The target is proteasome subunit beta type-2 from rice (Oryza): MECVIGVVGRDFAVVAADTSAVQSILVHKTDEDKVMVLDSHKLMGASGEPGDRVQFTEFIQKNLHLYQFRNNIPLSTAATANFTRGELATALRKNPYYVNVLLAGYDSDVGASLYYIDYIATFHKIEKGAFGYGSYFCLSLMDKLYRPDMSVEEAVDLVDKCIKEIRLRLVVAPQNFIIKIVDKEGAREYARRAYTDSPPEAATSEAATVAA

Starting minibinder: SSERQRNKDFMAKVRKKISKKLDEGDDIYKYFGIMDRLTDLEKEYDATGDDSIMDKVREIEKELQ

Modelled complex:
């Protein structure tokens, strides 16, 4: 079970995810980067089955690279969202990818955007969102604190508050998070958050492995 | 020259029409053949400077209506 958080500010978008990878009751990795850079100006944060998550996000990335190669311009964020939804919808009719995504991007004509796309091809353009473990606490907090014209510092502070709420409220909490940003300068890592001294850390780690 | 630059700008405009269709939710797989044909025409134009190639580009632009 994973946590992915996304927020749109004035001229940027932020996507954050925990770095744990869980398969059944076994934690395989504690440093897995679940926020893929799709191209120079797009981020995809994904949650769901670890194999499906990797396969699906790599498939989307490869097709975006192919489009840019063949049409000499990058696919827009909106078109990427439509493509992503279409692929999830097609898979649903055959062999579903059990993956939910937050797609963030920057386009020179429209600025920053964020899309919520789940494995049953539910599709929304949003300003804030979350998937995965503890997402309801994140959404509740964002509903209270989010403003559409936030600065990078304010948006990252909101994300940090969401992470704190997850770690405070849930018996099992991820210890490490990656935060990435996309703006007119492109997509890049913004920060990493590490928490090594949570009260009773062994208990929270064991419960995290059960959530898969 | 200004004519060559105008023709190159028109080819870019045709590529942007494809992008606009995809922004509207159209299926990306429909357009890969057209993209390949535009690439081939652009390479031929760059190599020859033959302005008659632009007639073929204009035909593609009409197909994107």

Every structure and every change in binding described here comes from computation, not experiment.

What happens with lysine in place of both Leu22, in the binder's first helix, and Tyr29, in its second?

Result: The pair is predicted to be strongly deleterious. Leu22 rests against the target's Tyr67 and Leu75, while Tyr29 lies against target Phe83 and hydrogen-bonds to target Glu87. With the lysines, no reliable binding arrangement emerges. Positive charges probably suit these largely hydrophobic contacts poorly, though neither replacement can be blamed alone.

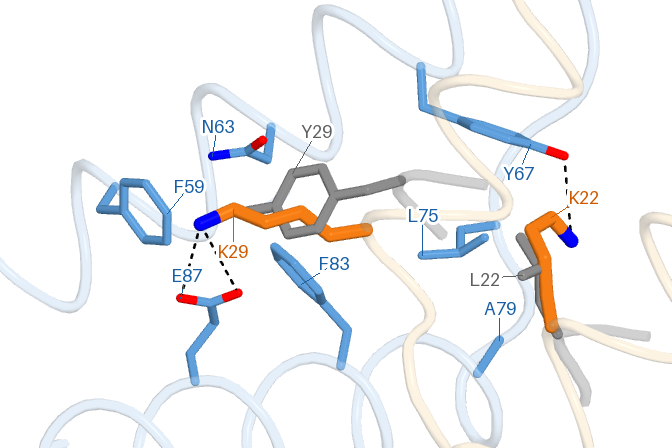
Lysine in place of Leu22 and Tyr29, near target Tyr67, Leu75, Phe83 and Glu87, with old side chains gray, new ones orange and target residues blue. In every panel, a dashed line is a polar contact in that particular model; the text follows the consensus of the predictions, so the two can differ.

How does the starting binder fare with proline in place of Asp23 and tyrosine in place of Phe32?

Result: It comes out far behind in the prediction and cannot be placed with confidence. Asp23 originally hydrogen-bonds to the target's Ser76 and Asn82, and Phe32 touches its Leu66 and Arg70. Proline may distort the first helix, or tyrosine's hydroxyl may be awkward to bury.

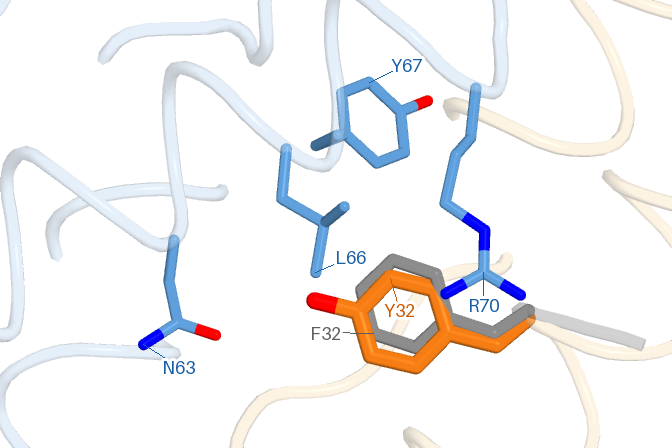
Tyrosine in place of Phe32, overlaid on the earlier design's pose beside target Leu66, Tyr67 and Arg70.

What does glutamine in place of Ser19 do in the first helix?

Result: The replacement is predicted to be beneficial and is carried forward. Serine only grazes the target's Tyr67 and Ile73. Glutamine lies along target loop residues Ile73, Leu75 and Ser76 and hydrogen-bonds to the backbone of Pro74 and Ser76. Its extra length apparently brings a polar group within reach of the loop.

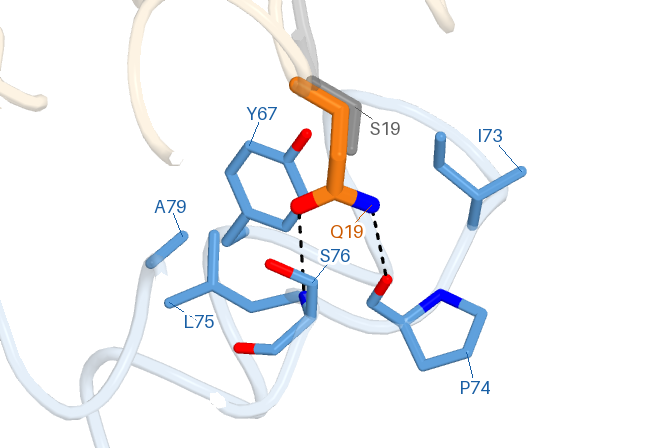
Glutamine in place of Ser19, beside target Ile73, Pro74, Leu75 and Ser76.

How does the best design so far respond to serine in place of Thr39, in the second helix?

Result: This design is expected to be a weaker binder and is set aside. Either residue scarcely reaches target Arg70, so direct contacts offer no explanation. Elsewhere, the binder loses backbone hydrogen bonds from Leu22 to target Asn82 and from Phe32 to target Arg70.

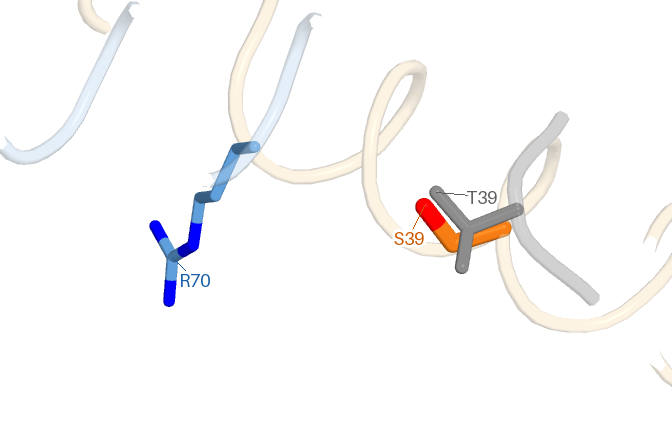
Serine in place of Thr39, near target Arg70.

What about arginine in place of Leu22?

Result: The prediction puts it far behind. Leucine contacts target Tyr67, with its backbone bonded to target Asn82, whereas the arginine design finds no convincing fit. This single replacement suggests that the site resists a long, positively charged side chain, consistent with the lysine design.

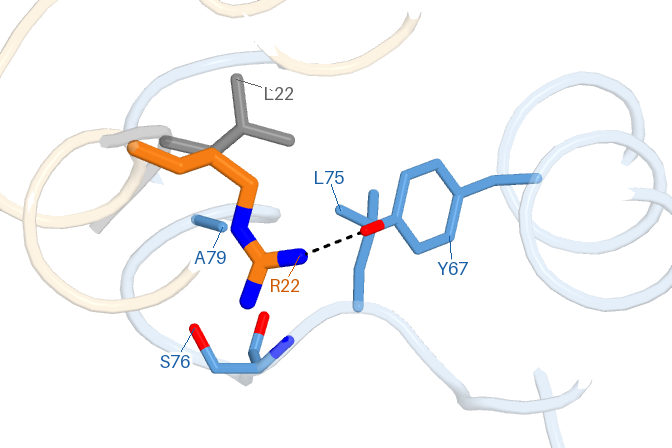
Arginine in place of Leu22, near target Tyr67, Leu75 and Ala79.

What follows from glutamate in place of both Phe32 and Asp36, in the second helix?

Result: Together they are predicted to be deleterious. Phe32 nestles against the target's Leu66, Tyr67 and Arg70, while Glu32 merely brushes Arg70. Asp36's salt bridge to that arginine also disappears, as Glu36 holds no lasting contact despite keeping the charge. Either loss could contribute.

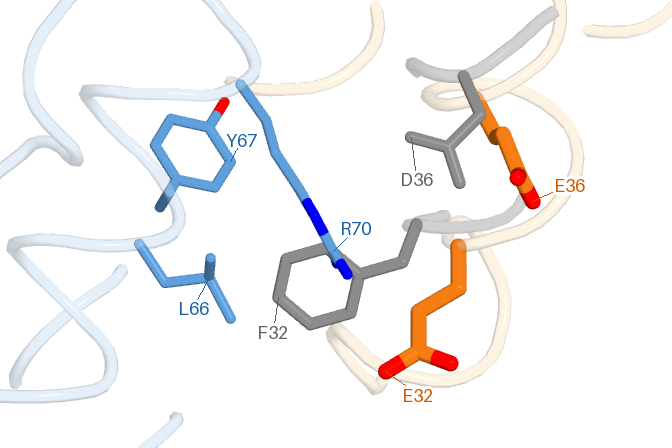
Glutamate in place of Phe32 and Asp36, near target Leu66, Tyr67 and Arg70.

How does methionine in place of Leu22 compare?

Result: It comes out ahead in the prediction and joins Gln19 in the best design so far. Methionine keeps the contact with target Tyr67 and the backbone bond to target Asn82. The binder shifts, bringing Arg15, Asp23 and Phe32 against target Ile73, Ala78 and Leu75 respectively, while Arg15 gives up hydrogen bonds to target Arg70 and Asn71. A flexible, unbranched side chain may let the helices settle more comfortably.

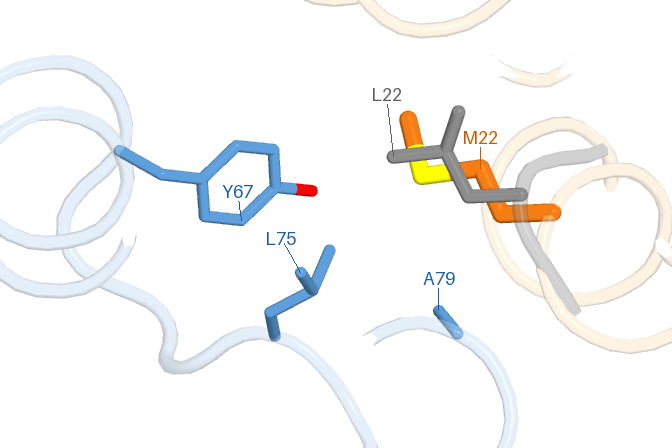
Methionine in place of Leu22, beside target Tyr67, Leu75 and Ala79.

And valine in place of Met22?

Result: A much weaker binder is expected, so methionine stays. Valine touches the target's Leu75 and Ala79 instead of Tyr67. The binder shifts, and its residues 22 and 23 lose their backbone bonds to target Asn82. Valine is probably too short to reach the tyrosine, and its branching near the backbone is generally unfavorable in helices.

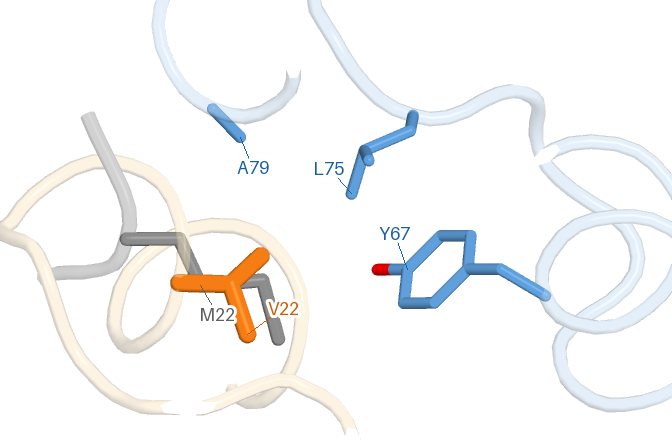
Valine in place of Met22, beside target Tyr67, Leu75 and Ala79.

What is the effect of asparagine in place of Asp36, together with serine in place of Thr39?

Result: The combination is predicted to be neutral and is not kept. Asn36 forfeits the salt bridge to target Arg70 but still touches it and gains a hydrogen bond to target Asn71, perhaps in compensation. Ser39 preserves the hydrogen bond that Thr39 now makes to the same asparagine.

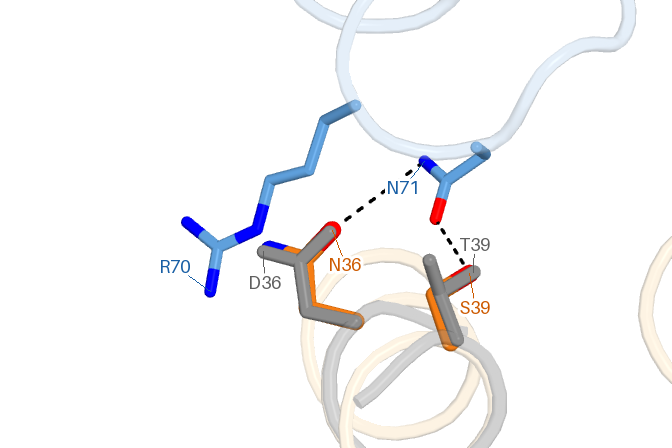
Asparagine in place of Asp36 and serine in place of Thr39, near target Arg70 and Asn71.

Does tryptophan in place of Tyr29 change the outlook?

Result: The two designs come out about level in the prediction, and tyrosine stays. Tryptophan retains contact with the target's Phe83 and Glu87 and also reaches its Phe59. It still hydrogen-bonds to the Glu87 side chain, but no longer to that residue's backbone. Either aromatic with a hydrogen-bond donor seems to serve.

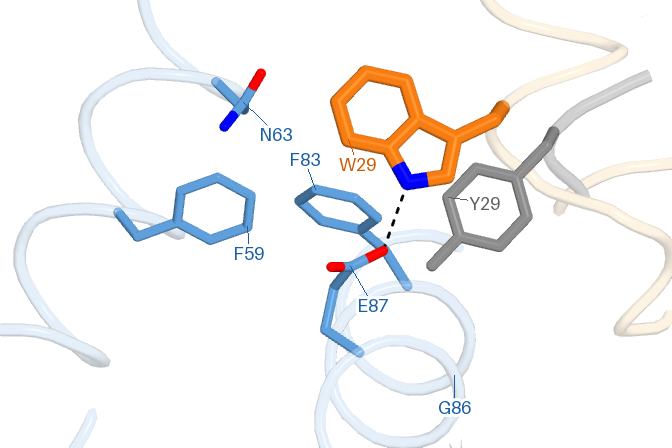
Tryptophan in place of Tyr29, near target Phe59, Phe83 and Glu87.

What happens with leucine in place of Met35, in the second helix?

Result: Leucine is predicted to be deleterious here. Methionine spans the target's Tyr67 and Asn71, but leucine reaches only Asn71. The binder's Met22 also trades target Tyr67 for Leu75. Reduced packing around the tyrosine is a plausible cause.

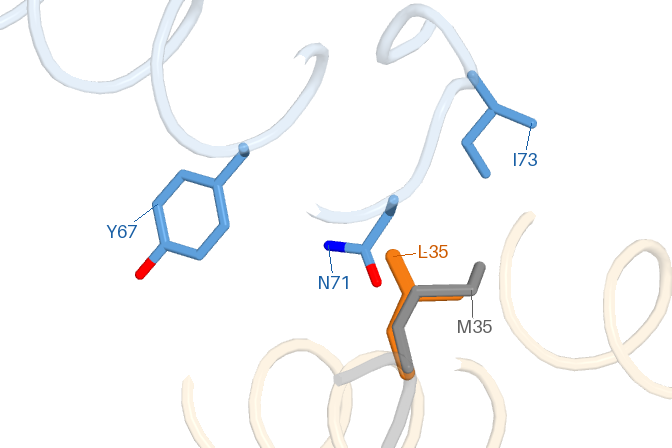
Leucine in place of Met35, near target Tyr67, Asn71 and Ile73.

What does a charge reversal in the first helix do, with glutamate in place of Arg15?

Result: Binding is expected to stay about the same, and arginine is retained. Both residues lean on target Ile73, suggesting that this contact depends little on charge. The binder's Lys43 also comes near the similarly charged target Arg70, without an evident net penalty.

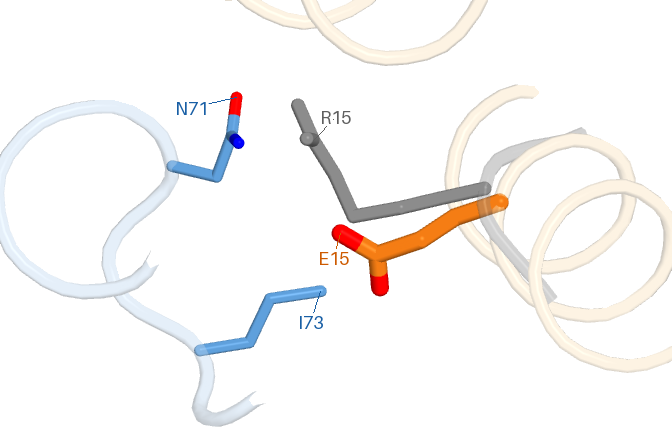
Glutamate in place of Arg15, near target Asn71 and Ile73.

How do asparagine in place of Asp23 and tyrosine in place of Glu24 fare in the first helix?

Result: This design falls behind in the prediction. Asn23 keeps aspartate's contacts with target Ser76 and Ala78, but exchanges the bond to target Asn82 for one to the backbone of target Ala79. Position 24 hardly engages the target either way, and the binder's Gln19 leaves target Ile73. These mixed changes single out neither replacement.

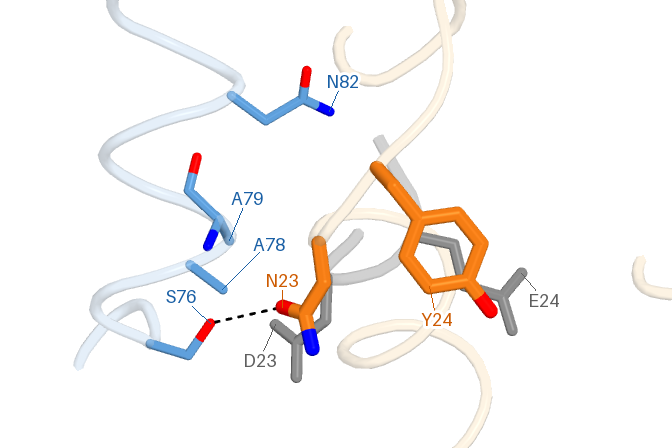
Asparagine in place of Asp23 and tyrosine in place of Glu24, near target Ser76, Ala78, Ala79 and Asn82.

What about glutamate in place of Met22, with methionine in place of Phe32?

Result: This design is expected to be a stronger binder, and both replacements are kept. Glu22 maintains methionine's contacts and adds a hydrogen bond to target Tyr67. Met32, like phenylalanine, touches the target's Tyr67, Leu75 and Phe83. Nearby, Met35 reaches target Ile73 and Asp36 bonds to target Asn71. Pairing a carboxylate with the tyrosine hydroxyl may help, but the two replacements' contributions cannot be separated.

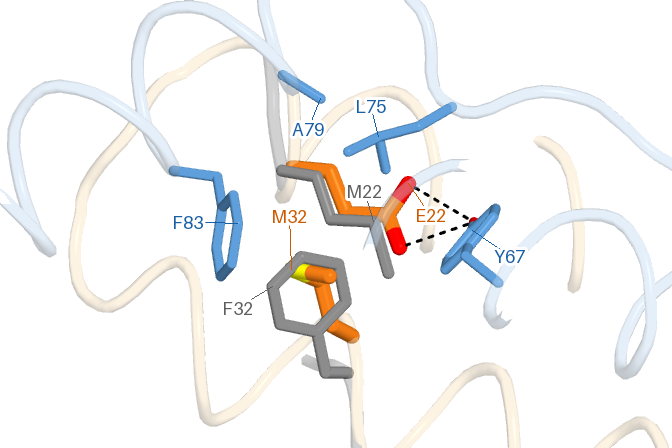
Glutamate in place of Met22 and methionine in place of Phe32, near target Tyr67, Leu75 and Phe83.

What follows from aspartate in place of Glu22?

Result: The replacement is predicted to be strongly deleterious. Glutamate both lies against and hydrogen-bonds to target Tyr67, whereas aspartate yields no dependable placement of the binder. Since the charge is unchanged, the shorter reach is a likely cause.

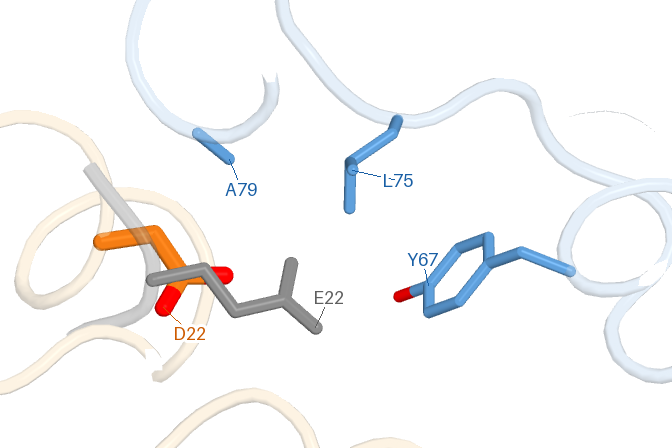
Aspartate in place of Glu22, near target Tyr67, Leu75 and Ala79.

The best design overall carries Gln19, Glu22 and Met32, and comes out far ahead of the starting binder in the prediction.

Its sequence: SSERQRNKDFMAKVRKKIQKKEDEGDDIYKYMGIMDRLTDLEKEYDATGDDSIMDKVREIEKELQ

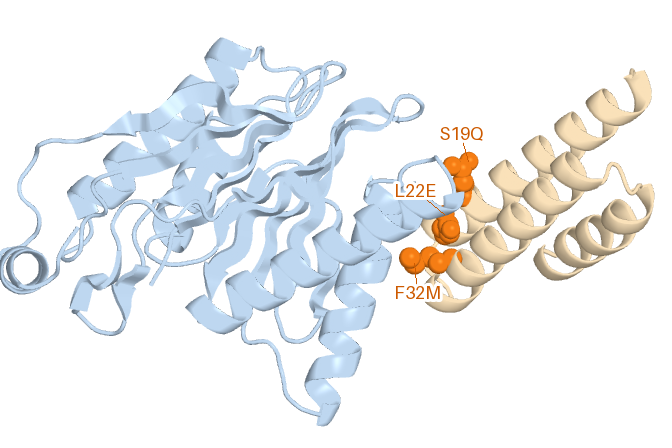
The final complex, with the target pale blue, the binder pale orange and side chains that differ from the start as orange spheres.

The predictions favor a binder that surrounds the target's Tyr67 with long, unbranched side chains: glutamate or methionine at position 22, and methionine at 35. Position 32 suits a hydrophobic residue against target Tyr67, Leu75 and Phe83, with Met32 alongside Glu22 the best pairing tried. They also favor glutamine at 19 to reach the target's loop, and tyrosine or tryptophan at 29 against target Phe83 and Glu87. The binder's Ile28, never varied, adds hydrophobic packing, while its Asp23, Asp36 and Thr39 supply polar contacts to target Ser76, Arg70 and Asn71 respectively. Position 15 tolerates either charge.

Above all, the predictions argue against short or positively charged side chains at binder position 22. They also disfavor leucine at 35, serine alone at 39, paired glutamates at 32 and 36, and both tested combinations that replace Asp23.